# Substitutions in a minibinder against an HTH arsR-type domain-containing protein

The target was an HTH arsR-type domain-containing protein.

Target sequence: MKNTLEIDAMRESAASVVNIIKSLANTDRLVILCHLAHEELNVSQIEDKTQILQPTLSQQLMMLRKSDVVQTRRDGKQIFYSIKDEKLTIVLNTLYTLYCPNDK

Starting binder: NKEEEKLDSEEDRMQYQIFQFMAENFEQSIDELEDEIEKLKKSGSDSEELRKAERRLRYYKEYYRRMKREFERLLKQ

Every structure, and every gain, loss or tie in binding, was computed rather than measured.

## Step 1: Phe26 to Glu, Ser29 to Lys

With Glu26 and Lys29 in place, the binder was predicted to fall far below the baseline, the starting design. Phe26 had rested against target Gln54 and Pro55, and Ser29 had hydrogen-bonded to target Glu47 and Gln54. The variant could not be placed reliably, and either new charge might have been responsible.

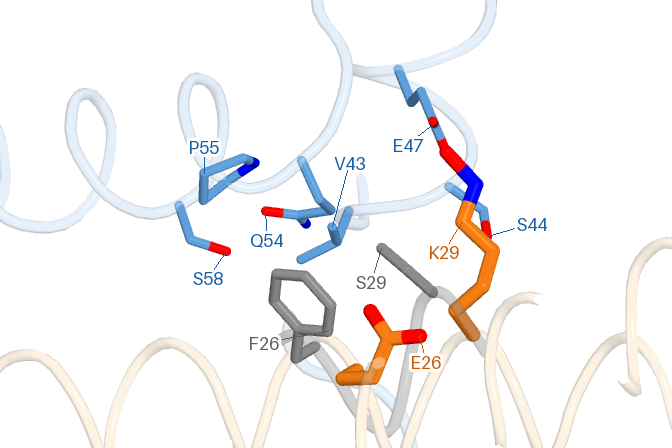
Phe26 to Glu and Ser29 to Lys near target Glu47, Gln54 and Pro55, with old side chains gray, new ones orange and target residues blue. Dashes in these pictures mark polar contacts in a single prediction; the text goes by what most predictions agree on, which may be fewer bonds.

## Step 2: Ser29 to Val, Tyr63 to Asp

Of the baseline and the Val29/Asp63 variant, the better predicted binder was the baseline, by far. No dependable complex emerged. Valine lacked serine's hydrogen-bonding hydroxyl, while aspartate replaced the ring that had met target Pro55. Their effects could not be separated.

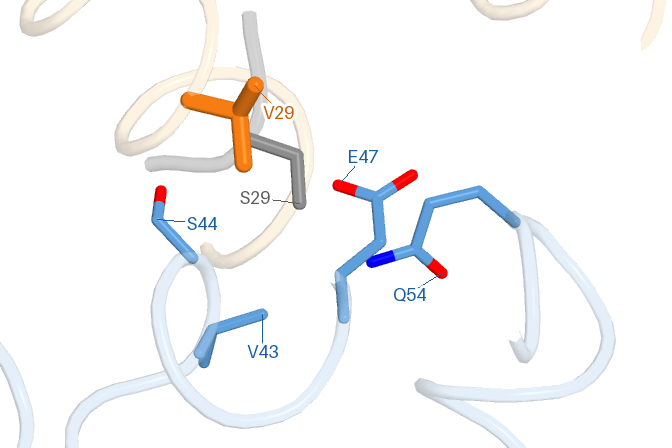
Ser29 to Val beside target Glu47 and Gln54.

## Step 3: Met67 to Tyr

Met67 to Tyr weakened predicted binding. This second-helix methionine had made no consistent target contact, yet the variant's placement became uncertain. The contacts offered no explanation.

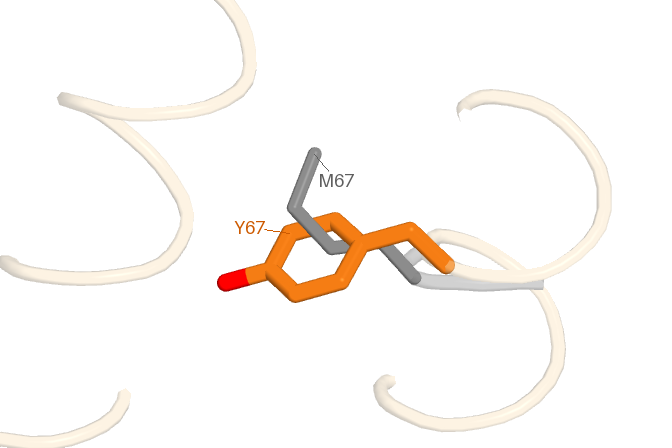
Met67 to Tyr, with no target residue close enough to draw.

## Step 4: Lys76 to Ala

Relative to the baseline, Lys76 to Ala was expected to bind about the same. Neither side chain, near the binder's C-terminus, engaged the target steadily, although binder Gln28 gained contact with target Ile79. Lys76 was kept.

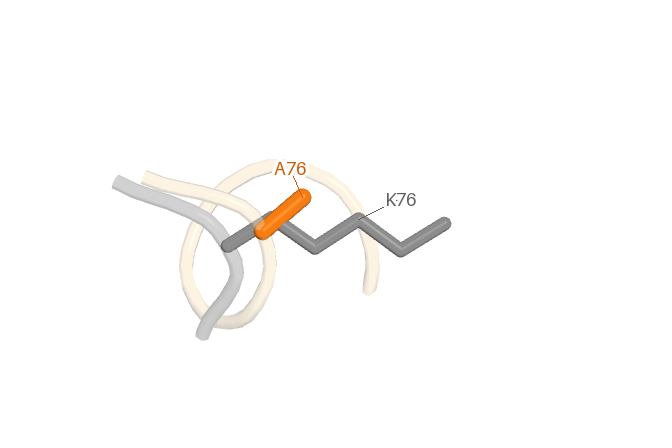
Lys76 to Ala, with no target residue within drawing range.

## Step 5: Ser29 to Thr

Once Thr replaced Ser29, the binder's modelled hold loosened sharply. Threonine retained a hydroxyl, but the variant found no convincing position on the target. Its extra methyl group may have crowded the site beside target Glu47 and Gln54, consistent with the results for the larger lysine and valine.

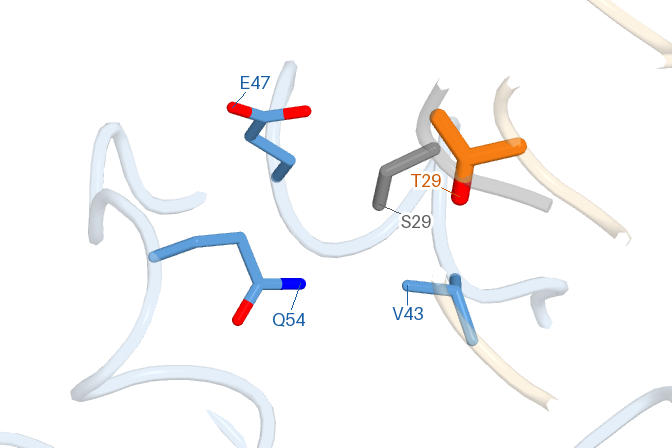
Ser29 to Thr beside target Val43, Glu47 and Gln54.

## Step 6: Phe21 to Leu, Tyr60 to Lys

With Leu21 and Lys60 in place, the binder was predicted to underperform the baseline badly. Phe21 had lain against target Leu61, Met62, Arg65 and Tyr81. Tyr60 had touched target Glu47 and Gln54, hydrogen-bonding to the former and to the latter's backbone. Losing either ring could explain the unresolved binding mode.

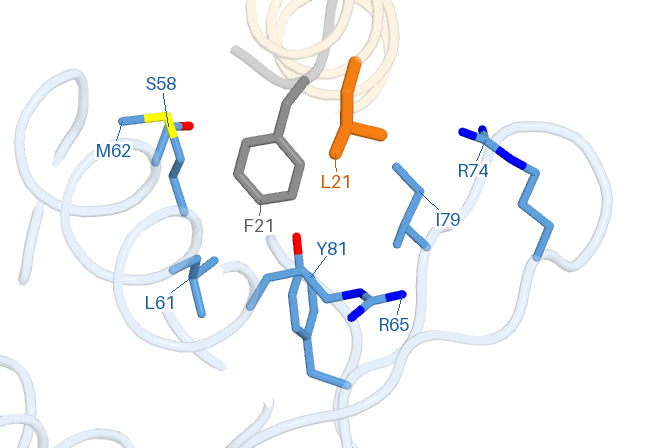
Phe21 to Leu, overlaid on the earlier pose, near target Leu61, Met62 and Arg65.

## Step 7: Gln28 to Leu, Tyr63 to Met

Between the baseline and the Leu28/Met63 variant, the prediction strongly favored the baseline. Gln28 had contacted target Val43 and Gln78 and hydrogen-bonded to the backbone of strand residue Ile79, which a leucine side chain could not do. Tyr63's ring at target Pro55 was also removed, and no reliable complex remained to distinguish the effects.

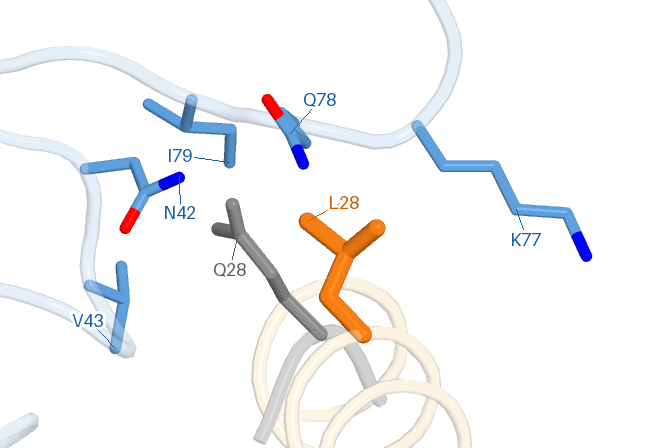
Gln28 to Leu, overlaid on the earlier pose, near target Val43, Gln78 and Ile79.

## Step 8: Ile18 to Val

Ile18 to Val had essentially no effect on predicted binding. Both side chains touched target Met62, suggesting that the smaller hydrophobic group sufficed. The baseline retained Ile18.

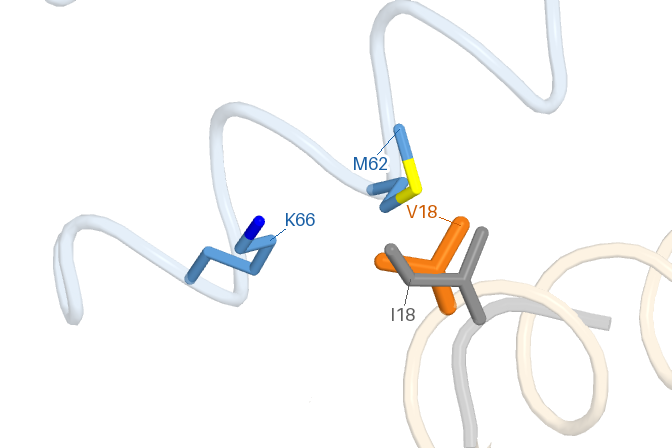
Ile18 to Val near target Met62 and Lys66.

## Step 9: Glu24 to Arg, Phe26 to Tyr

Relative to the baseline, the Arg24/Tyr26 variant was expected to bind far worse. Glu24 had formed a salt bridge with target Arg74, so reversing its charge may have caused repulsion. Tyr26's added hydroxyl near target Gln54 and Pro55 could also have contributed, as the variant's position was uncertain.

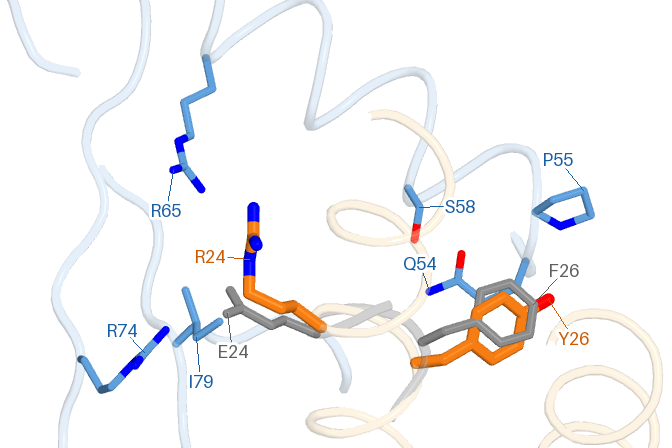
Glu24 to Arg and Phe26 to Tyr near target Arg74, Gln54 and Pro55.

## Step 10: Tyr60 to His

With Tyr60 changed to His, the computed hold loosened greatly. No trustworthy arrangement was found. The shorter histidine probably could not reproduce tyrosine's combination of packing and hydrogen bonds at target Glu47 and Gln54.

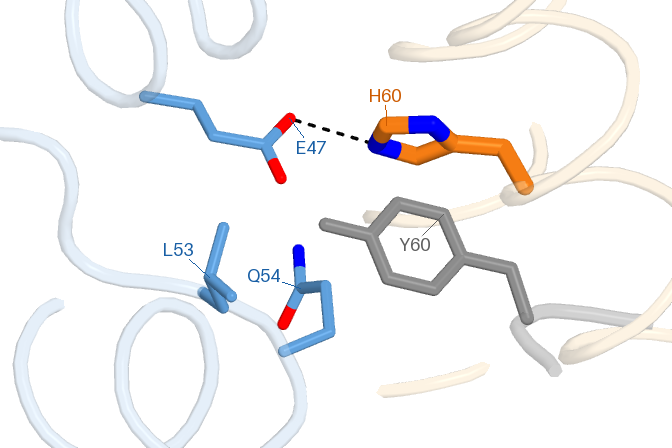
Tyr60 to His beside target Glu47, Leu53 and Gln54.

## Step 11: Asn25 to Asp, Phe26 to Met

With Asp25 and Met26 in place, the binder was predicted to outbind the baseline. Asp25 kept asparagine's contact with target Val43 and hydrogen bond to Tyr81, and added packing against Ser58, Leu61 and Tyr81. Met26 preserved contact with target Gln54 and Pro55 and also reached Ser58.

Binder Phe21 shifted from target Leu61 and Tyr81 toward Lys66, and binder Ser29 lost its bond to target Glu47. A closer fit around Ser58 may have outweighed these losses, though neither substitution was isolated. Both entered the baseline.

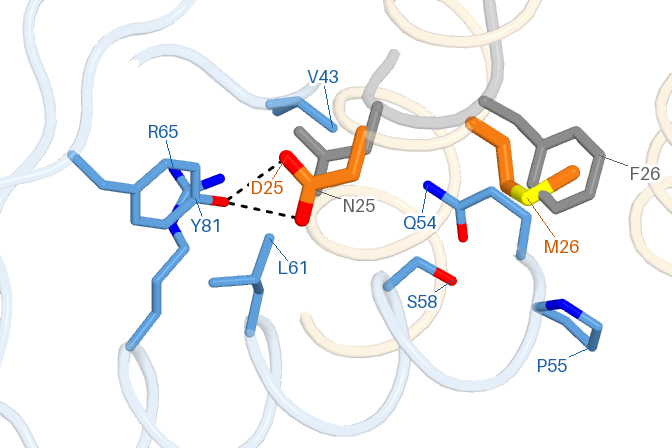
Asn25 to Asp and Phe26 to Met near target Gln54, Ser58 and Tyr81.

## Step 12: Phe21 to Gly, Tyr63 to Ser

Of the new baseline and the Gly21/Ser63 variant, the better predicted binder was the baseline. Phe21 had contacted target Met62, Arg65 and Lys66, whereas glycine only grazed the first two. Ser63 still met target Pro55, but binder Glu24 lost a salt bridge to target Arg65. Lost packing at position 21 was a plausible but unproven cause.

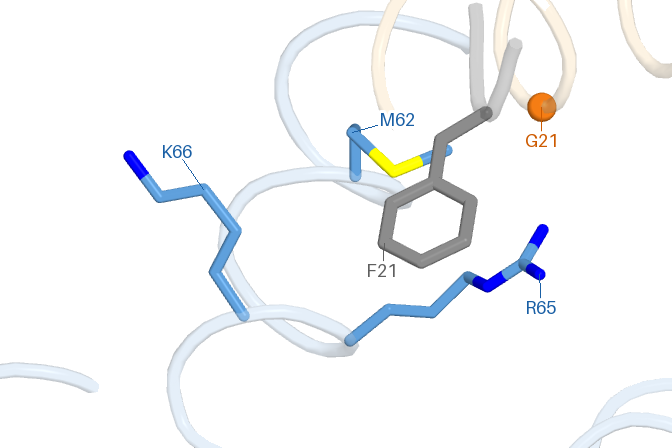
Phe21 to Gly near target Met62, Arg65 and Lys66.

## Step 13: Gln28 to Glu, Arg56 to Ile

Gln28 to Glu with Arg56 to Ile greatly weakened predicted binding. Glutamate lacked the amide donor that may have bonded to target Ile79's backbone, and isoleucine shortened the side chain that had reached target Leu53. With the complex poorly defined, neither could be singled out.

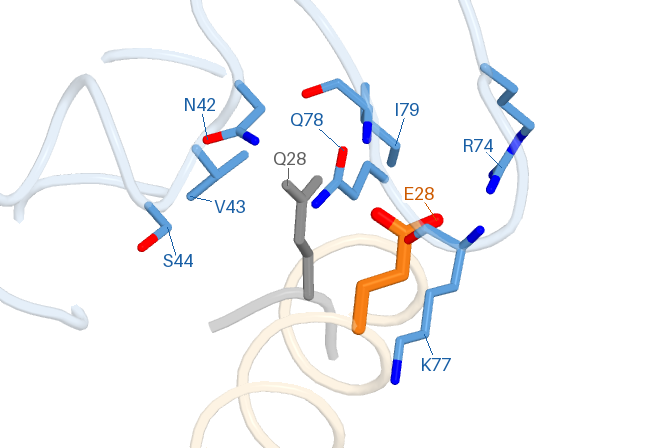
Gln28 to Glu, overlaid on the earlier pose, near target Lys77, Gln78 and Ile79.

## Step 14: Glu32 to Ser, Glu36 to Lys

Relative to the baseline, the Ser32/Lys36 variant was expected to bind better. Ser32 gave up glutamate's hydrogen bond to target Gln78 and only brushed Ser44, while position 36 had no lasting contact before or after. Elsewhere, binder Ser29 regained its bond to target Glu47, and binder Tyr60 again leaned against that residue. Removing negative charge may have eased the approach to Glu47. Both substitutions were carried forward.

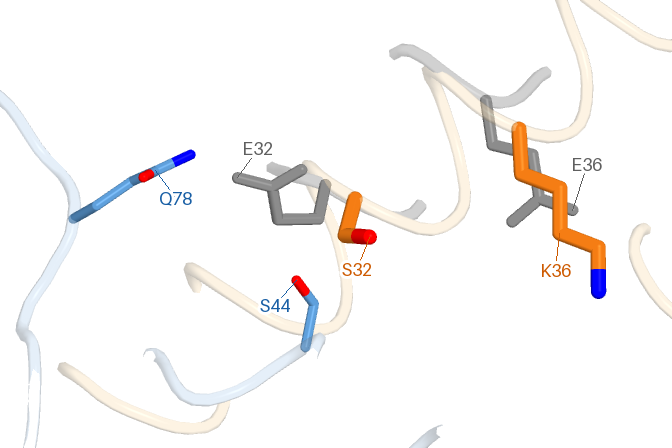
Glu32 to Ser and Glu36 to Lys, with target Ser44 and Gln78.

## Step 15: Asp25 to His

Once His replaced Asp25, the modelled hold tightened. Histidine kept the contacts with target Val43, Ser58 and Tyr81, including the Tyr81 hydrogen bond. Binder Phe21 moved from target Lys66 to Ser58 and Leu61, and binder Met22 reached target Pro55, although polar links to target Lys66 and Arg65 disappeared. The ring may have seated the first helix more snugly. His25 joined the baseline.

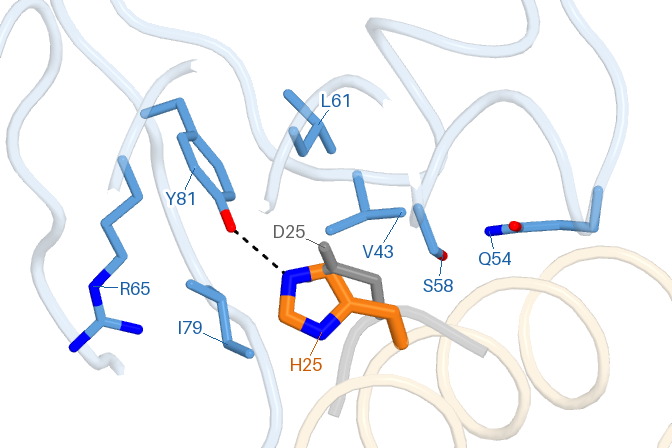
Asp25 to His among target Val43, Ser58 and Tyr81.

## Step 16: Phe21 to Met

With Met21 in place, the binder was predicted to underperform the baseline. Phenylalanine had covered target Ser58, Leu61 and Met62, whereas methionine touched Met62 and Arg65. Binder His25 gained interactions with target Ser58 and Leu61, but binder Met22 lost target Pro55 and Gln59. A broad ring apparently suited this patch better than a flexible chain, so Phe21 stayed.

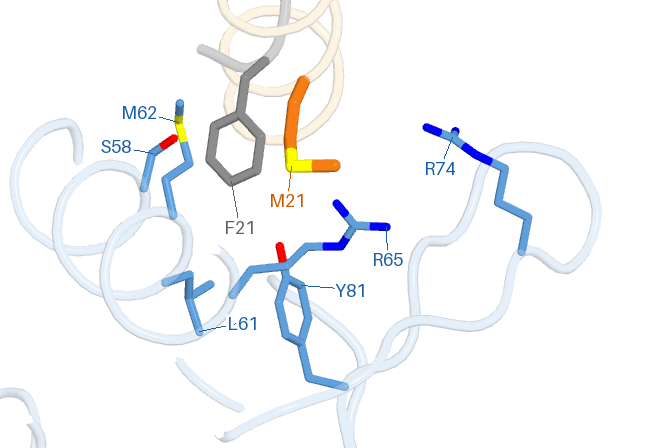
Phe21 to Met near target Ser58, Leu61, Met62 and Arg65.

## The final design and the target's preferences

The best design came from step 15 and carried His25, Met26, Ser32 and Lys36. It was predicted to bind far better than the start, with a confidently modelled interface.

Final binder: NKEEEKLDSEEDRMQYQIFQFMAEHMEQSIDSLEDKIEKLKKSGSDSEELRKAERRLRYYKEYYRRMKREFERLLKQ

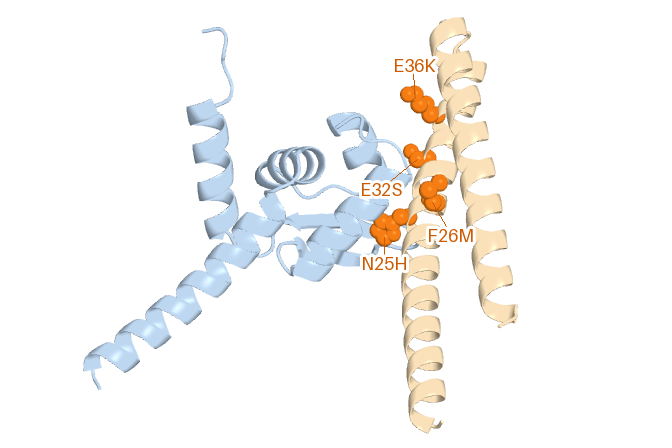
The final complex, with the target pale blue, the binder pale orange and side chains differing from the start as orange spheres.

Along the target helix spanning Pro55 to Met62, the predictions favored hydrophobic binder side chains: Ile or Val at 18, Phe at 21 and Met at 22, with Tyr63 beside Pro55. His25 suited the site between target Val43, Ser58 and Tyr81. At target Glu47 and Gln54, they favored a small Ser29 and a long, hydrogen-bonding Tyr60, with Met26 and Arg56 alongside. Binder Glu24 paired with target Arg74, and binder Gln28 bonded to the backbone of target Lys77 and Ile79, though both were varied only in paired substitutions.

The predictions argued against enlarging binder Ser29, shortening Tyr60, removing Phe21's ring or putting tyrosine at 67. They tolerated alanine at 76 and favored trading the glutamates at 32 and 36, together, for serine and lysine.